A nanobody against an AsnC family transcriptional regulator

The nanobody covered a surface of an AsnC family transcriptional regulator where a helical stretch lay beside β-strands, offering hydrophobic side chains, exposed backbone and a few charges. All structures and binding effects described here came from computation rather than measurement.

Target sequence: MSKLDRYDLSILAELQRDARISNQELAERIGLSPSPCSRRVKQLEDDGYISRQVALLDRKMLGLSLTAYVLIGMDRHTPERFENFEAAIRTLPQVLECSLVTGMDADYQLKVVVPDMDHYQKLLLGHLTRIEGVTSVRSSFVLNQVLNSTELPLTHLRS

Starting nanobody sequence: EVQLVESGGGLVQAGGSLRLSCAASGFTSRSEDMYWYRQAPGKEREWVAAIMRDGLTFYADSVKGRFTISRDNSKNTVYLQMNSLKPEDTAVYYCNVLLTLRSRKLTDYWGQGTQVTVSS

This is the structural model for those sequences.
């Protein structure tokens, strides 16, 4: 934690916003020459601070207009039930997040993205409700996505 | 015992209107998300409309602006008001709910359906 200096934090901040930035542009923005900048980026990757780089797609342009948060209740709270459920969920590309949660009338919370309610109903009736051990499914639909950021805060790392 | 009984179907000329009813028993329909589906001969059952427990409504693109789903909690009944009917709306209409009862088994319940036939 305390091994990251202000240059490292600036590199992480820039790469979170634009991973296609050239090393020369990155170096200029953070106040380094290109060679030390490149070495720092490689070290951040090697140390695991930069896990992977991917493109973020626009859901609406791709016709994925319905987002649902789905609460799943299980009949039993055993490792076997959870392992089977989680394996089944990994086969469903519409499910973007699956979390085992506390303090709710449910065991899992899913984030699901589909084109519309018809596609959601097919996922619900054809797949989610058929997973062994599922006893309840409660759906909440996103009416307005106010914020959806991938940028992690780094302020706790600054001295 | 959970039951869903659809009614209100019939023969109507294109441009006409019908109101379908889904009388629910064995559960409180206000507490659940309720759905209308339809199935034309030789076709897969397709979703038509939904009314969520919080009162939000959703419609298939093919029926938006023509159909209205509503609920009367005093009668434990869900309605589908169908206006400006077209021959392609001809189908058996089903209502549907997904429930977990004392058995703790999540089950989809369907009515027997009501026939809607729209003549040109």

Residues were numbered sequentially along each chain, not by an antibody scheme. On the target's helical side, binder Tyr35 and Tyr37 hydrogen-bonded to Gln121, Trp47 lay against Met117, Asp118 and Gln121, and Leu98 against Leu124 and Thr129. In CDR2, Met52 and Phe58 met target Phe141, Phe58 also reached Met117, and Leu56 touched Leu143. In CDR3, Thr100 hydrogen-bonded to the backbone of target Thr135, while Leu106 covered Thr129 and Thr135 to Val137. Target Arg138 formed a salt bridge with binder Glu32 and lay close to binder Arg53.

Each trial introduced substitutions into the running best, initially the starting nanobody, and was compared with it.

(1) Y35W/D108N left predicted binding essentially unchanged. In CDR1, Trp35 gave up the tyrosine's hydrogen bond to target Gln121 but still rested on that residue and extended to Met117. Binder residue 108 only grazed target Leu125 in either form. Added nonpolar contact may have offset the lost bond, and neither substitution was kept.

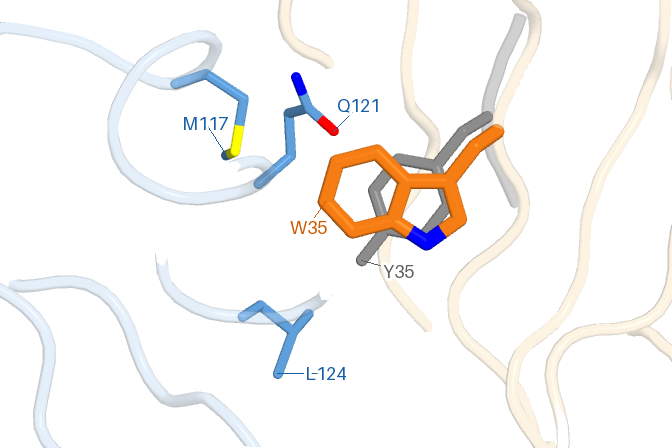
Y35W beside target Met117, Gln121 and Leu124, with the old side chain gray, the new one orange and target residues blue. These views use one predicted model apiece and draw its polar contacts as dashes; the description keeps to bonds found in a majority of the models.

(2) F58N/L106Y produced a large predicted loss, and the variant could not be placed reliably on the target. Binder Phe58 had spanned target Met117 and Phe141, while Leu106 had covered Thr129 and the neighbouring strand. A small amide may have left the first patch uncovered, or a bulky phenol may have crowded the second.

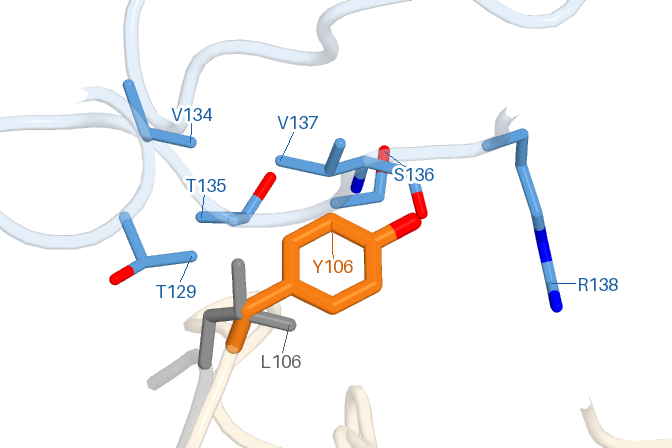
L106Y, with the variant laid onto the earlier pose, near target Thr129 and Val134 to Arg138.

(3) L101T/D108N was predicted to improve binding and became the running best. Both sites lay in CDR3, where residue 101 had no stable target contact before or after, and Asn108 brushed target Leu125 as the aspartate had. Binder Leu106 even lost contact with target Ser136. The contacts did not explain the gain.

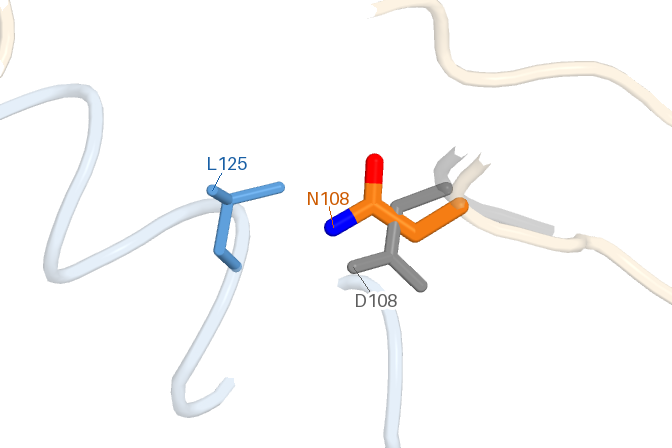
D108N next to target Leu125.

(4) Y35W alone gave a predicted gain and was carried forward. The indole again surrendered the hydrogen bond to target Gln121, but now lay across Met117, Gln121 and Leu124, suggesting that broad nonpolar coverage suited this helical face. Binder Met52 also reached target Met117, Arg104 bonded to the backbone of target Met74, and binder Asp61 approached the like-charged target Asp116. This design differed from that of trial 1 only by L101T, so Thr101 apparently helped in this setting, perhaps through the shape of CDR3.

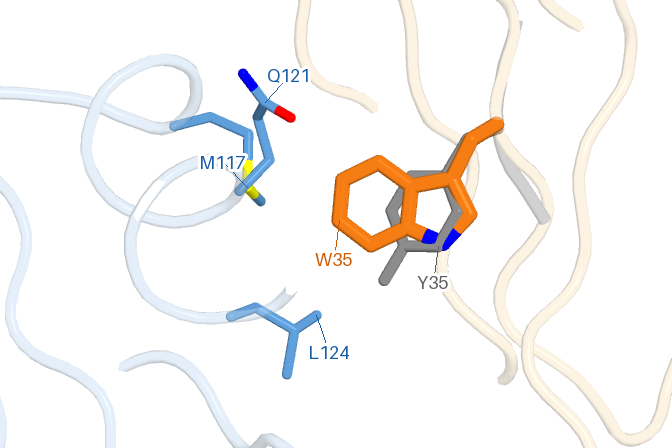
Y35W with target Met117, Gln121 and Leu124.

(5) With T107V/N108V came a predicted gain, and both valines entered the running best. Binder residue 107 had no lasting target contact in either form, and Val108 only skimmed target Leu125, although binder Leu98 regained contact with Leu124. The β-branched, nonpolar side chains may have steadied the end of CDR3, but their contributions could not be separated.

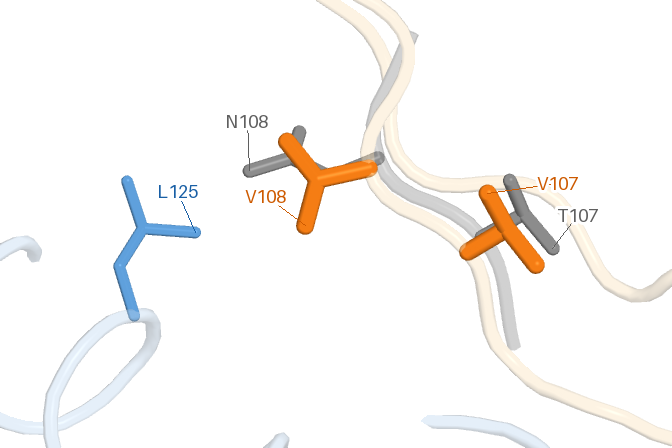
T107V and N108V near target Leu125.

(6) F58I/R104H was predicted to impair binding severely. Ile58 still touched target Met117 and Phe141, but His104 lost the arginine's hydrogen bonds to the backbone of target Met74 and Asp75, and merely brushed Val134 and Thr135. Binder Trp35 exchanged target Leu124 for Phe141, and Tyr37 left Leu125. A new salt bridge from binder Glu44 to target Lys122 evidently did not compensate, and the running best stood.

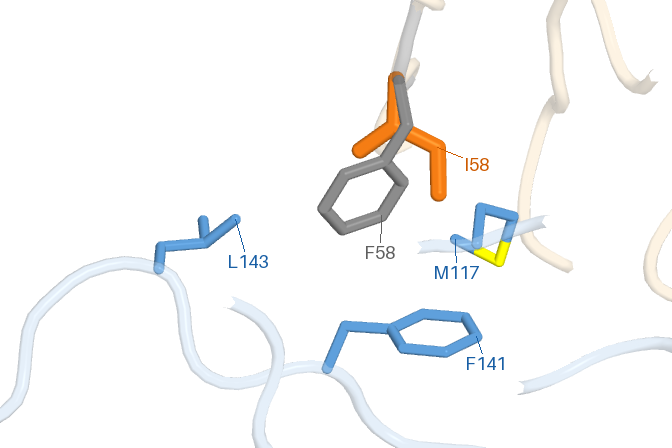
F58I, with the old binder laid onto the new pose, beside target Met117, Phe141 and Leu143.

(7) For L56Y/L106E, the predicted loss was large and no dependable pose emerged. Binder Leu56 had rested on target Phe141 and Leu143, and Leu106 on Thr129 and Val134 to Val137. Burying a carboxylate against that uncharged strand would probably have been costly, though the larger ring at 56 may also have interfered.

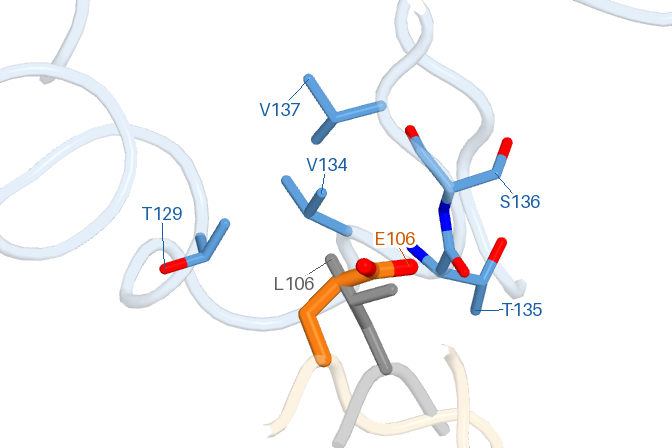
L106E with target Thr129 and Val134 to Val137.

(8) F58Y resulted in a predicted loss. The binder's new tyrosine kept target Met117 but no longer contacted Phe141. Since the only addition was a hydroxyl, the site appeared to have little room for extra size or polarity at the tip of the ring.

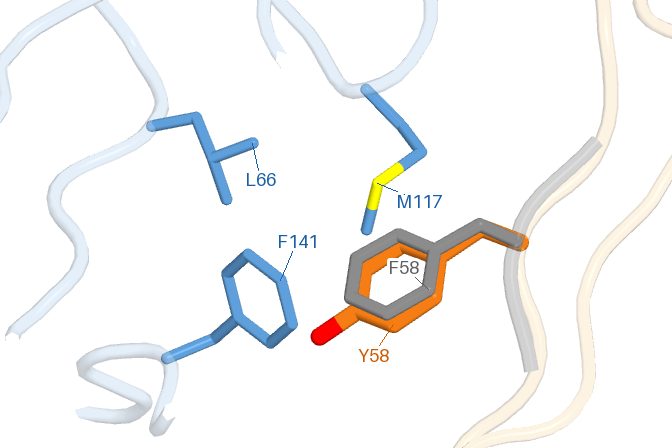
F58Y among target Leu66, Met117 and Phe141.

(9) F58L/R104K brought a large predicted loss. Leu58 retained target Phe141 but lost Met117, and Lys104, despite keeping the positive charge, did not reproduce the arginine's backbone hydrogen bonds. Binder Trp35 again moved from target Leu124 to Phe141, and binder Glu46 came near the like-charged target Asp118. Changes conservative in sequence thus disturbed both sites.

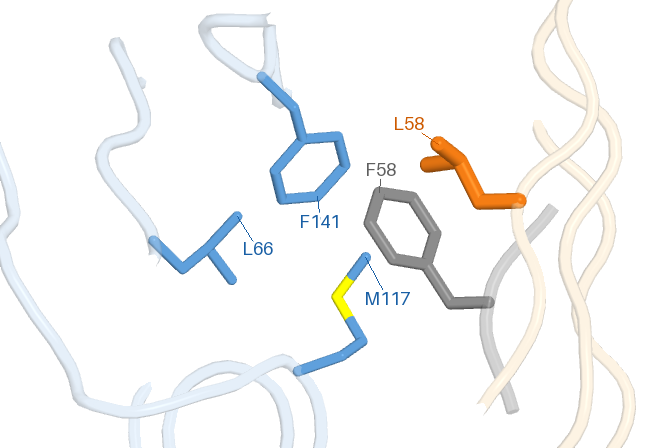
F58L among target Leu66, Met117 and Phe141.

(10) M52E/V108R was predicted to impair binding greatly, leaving the pose uncertain. Binder Met52 had lain against target Met117 and Phe141, a hydrophobic pair offering no countercharge to a glutamate. Val108 had hardly touched target Leu125, which made position 52 the likelier cause, although the arginine was not tested separately.

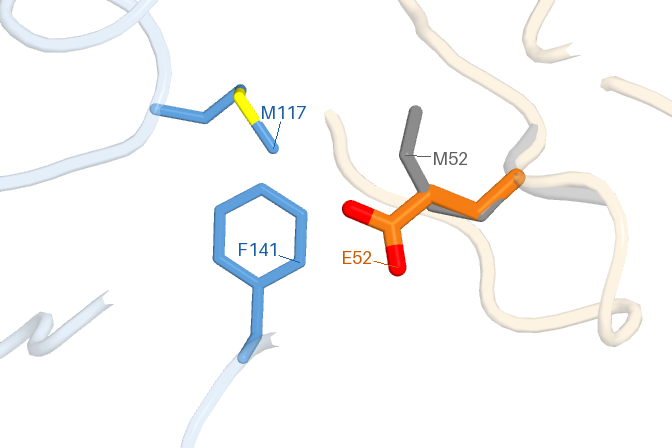
M52E, with the variant laid onto the earlier pose, beside target Met117 and Phe141.

(11) F58M also ended in a predicted loss. Met58 reached both target Met117 and Phe141, as the phenylalanine had, yet binder Trp35 traded target Leu124 for Phe141 and Tyr37 left Leu125. Touching the same partners was therefore insufficient, and the flat, rigid ring may have helped seat its neighbours on the helix.

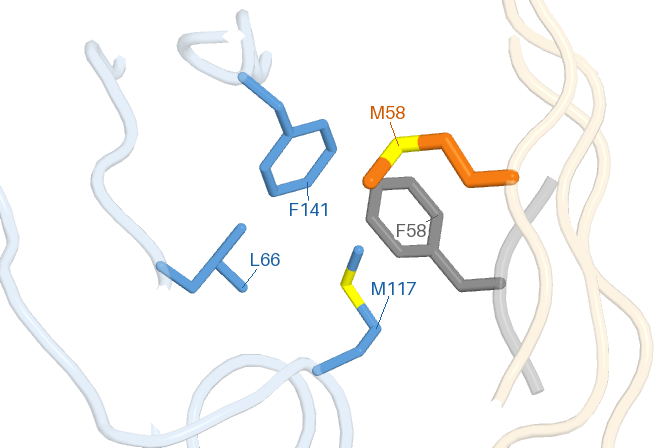
F58M with target Leu66, Met117 and Phe141.

(12) After L98Y/T100N, the predicted loss was large and the binding position could not be established. Binder Leu98 had fitted against target Leu124 and Thr129, and Thr100 had both touched Thr135 and bonded to its backbone. The ring may have been too large, or the amide poorly placed to keep that bond.

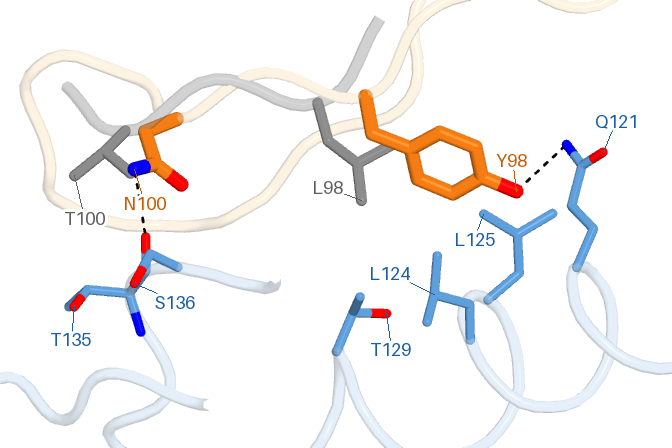
L98Y and T100N near target Gln121, Leu124, Leu125, Thr129, Thr135 and Ser136.

(13) R53L/L106P caused a large predicted loss. Leu53 removed a like-charge pairing with target Arg138 but scarcely touched it, while Pro106 kept Thr129, Val134 and Thr135 and lost Ser136 and Val137. The binder shifted, gaining a hydrogen bond from Asn96 to target Gln121 while Trp35, Tyr37 and Trp47 each lost helical contact. Proline's short reach and constrained backbone were plausible contributors.

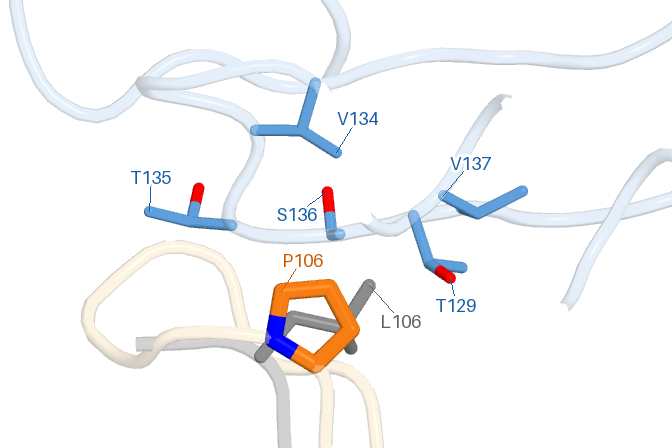
L106P with target Thr129 and Val134 to Val137.

(14) R53Y made no appreciable difference to predicted binding and was not retained. Tyr53 lay against target Arg138 without the former charge repulsion, and the backbone of binder Ser31 gained a hydrogen bond to that arginine. These apparently favorable changes yielded no gain, suggesting that the repulsion had cost little.

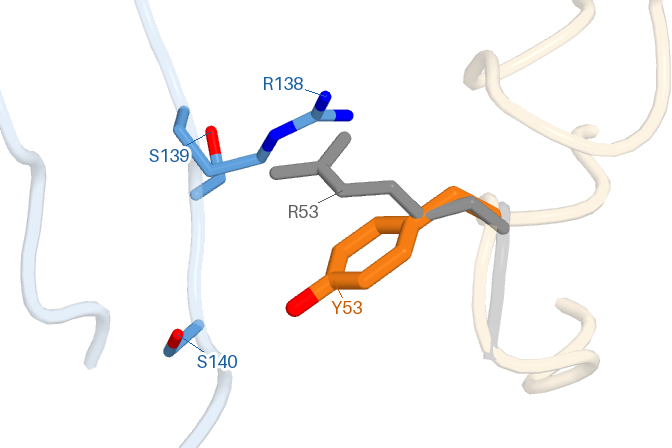
R53Y beside target Arg138, Ser139 and Ser140.

(15) F58S/L98Y was predicted to impair binding substantially. Ser58 kept target Met117 but lost Phe141, while Tyr98 kept Thr129 and exchanged Leu124 for Leu125, which binder Tyr37 no longer touched. Too little side chain at one site and too much at the other could each have contributed.

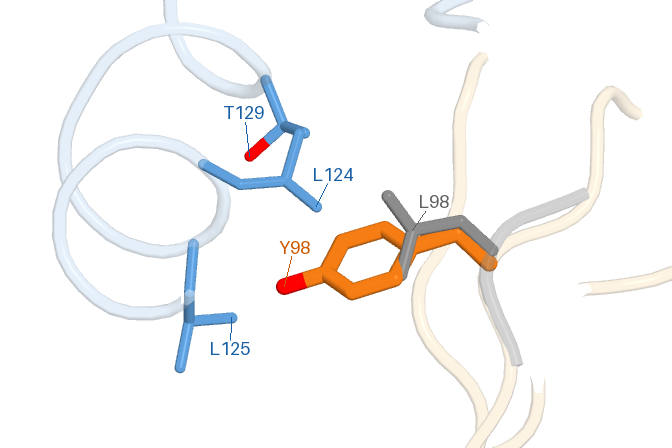
L98Y with target Leu124, Leu125 and Thr129.

(16) A large predicted loss followed M52K/F58L. Lys52 formed a hydrogen bond to the backbone of target Ser139, and both new residues touched Phe141, but neither retained Met117. Binder Trp35 also lost target Leu124. The new polar bond seemed a poor exchange for hydrophobic coverage.

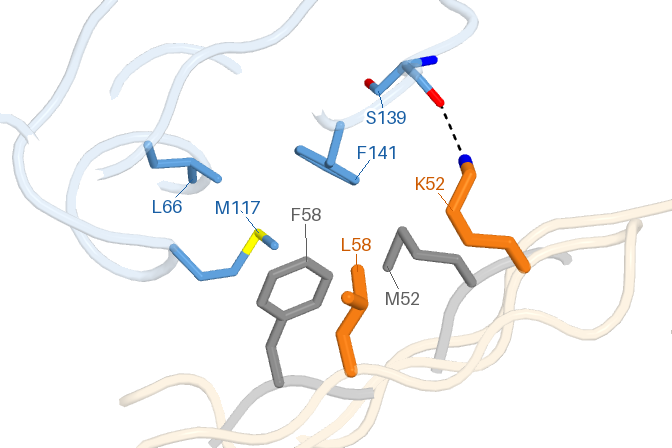
M52K and F58L near target Leu66, Met117, Ser139 and Phe141.

(17) L98I/R104Q left predicted binding about level, and the running best was unchanged. Ile98 preserved contact with target Leu124 and Thr129 and added Leu125. Gln104 lost the backbone hydrogen bonds to target Met74 and Asp75, only brushing Asp75 and Thr135. Either those bonds mattered little or the isoleucine made up for them.

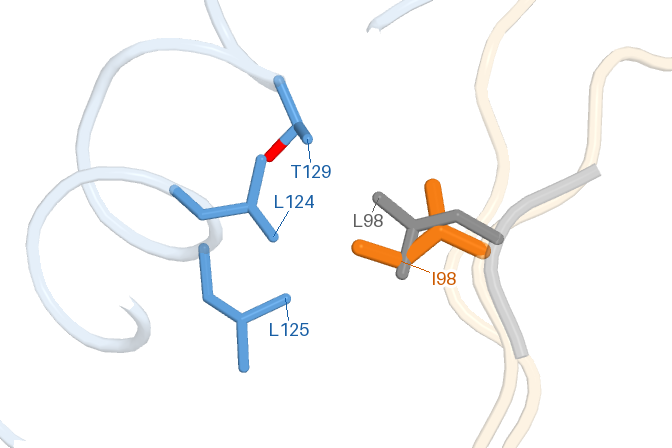
L98I with target Leu124, Leu125 and Thr129.

(18) F58L on its own gave a predicted loss. Leu58 held target Phe141 without Met117, binder Trp35 left Gln121 and Leu124 for Phe141, and Tyr37 lost its hydrogen bond to Gln121. The loss was smaller than in trials 9 and 16, implying that R104K and M52K had each added a penalty in the Leu58 background.

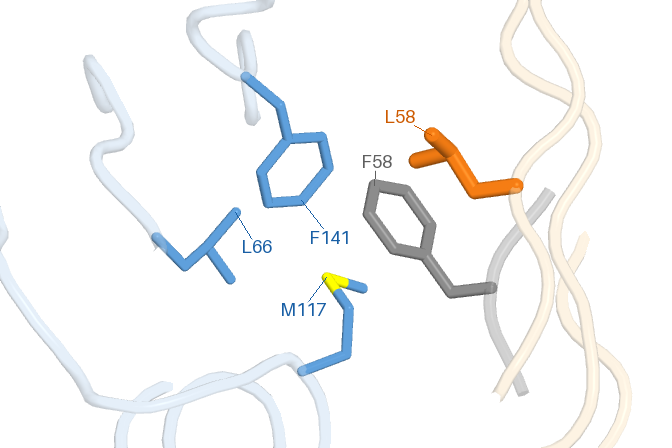
F58L beside target Leu66, Met117 and Phe141.

The best design overall was that of trial 5, which carried Y35W/L101T/T107V/D108V relative to the start. It showed a large predicted gain over the starting nanobody, and its interface was modelled with confidence.

Final nanobody sequence: EVQLVESGGGLVQAGGSLRLSCAASGFTSRSEDMWWYRQAPGKEREWVAAIMRDGLTFYADSVKGRFTISRDNSKNTVYLQMNSLKPEDTAVYYCNVLLTTRSRKLVVYWGQGTQVTVSS

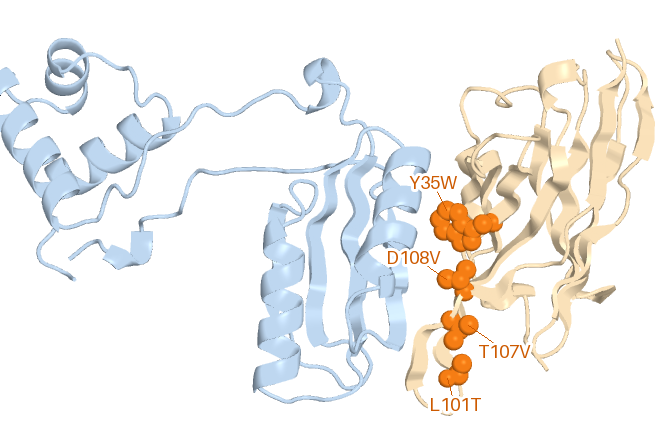
The final complex, with the target pale blue, the binder pale orange and side chains that differ from the start as orange spheres.

The predictions favored close hydrophobic coverage of target Met117 and Phe141, with phenylalanine at binder position 58 and methionine at 52. Every variant replacing Phe58 was predicted to bind less well, including the single changes to tyrosine, methionine and leucine. On the helix, the preferred arrangement was Trp35 across target Met117, Gln121 and Leu124, in the presence of Thr101, with Tyr37 supplying the hydrogen bond to Gln121 and Trp47 alongside.

Elsewhere, the predictions favored branched aliphatic residues: leucine or perhaps isoleucine at binder position 98, facing target Leu124 and Thr129, and leucine at 106, along Val134 to Val137. Binder Leu56, Thr100 and the Glu32 salt bridge to target Arg138 persisted but were never tested alone. Position 53 tolerated tyrosine, and 104 tolerated glutamine when paired with Ile98. Valines at 107 and 108 were favored together despite minimal contact. Charge at 52, tyrosine at 98, and tyrosine, glutamate or proline at 106 appeared best avoided, although that evidence came from paired substitutions.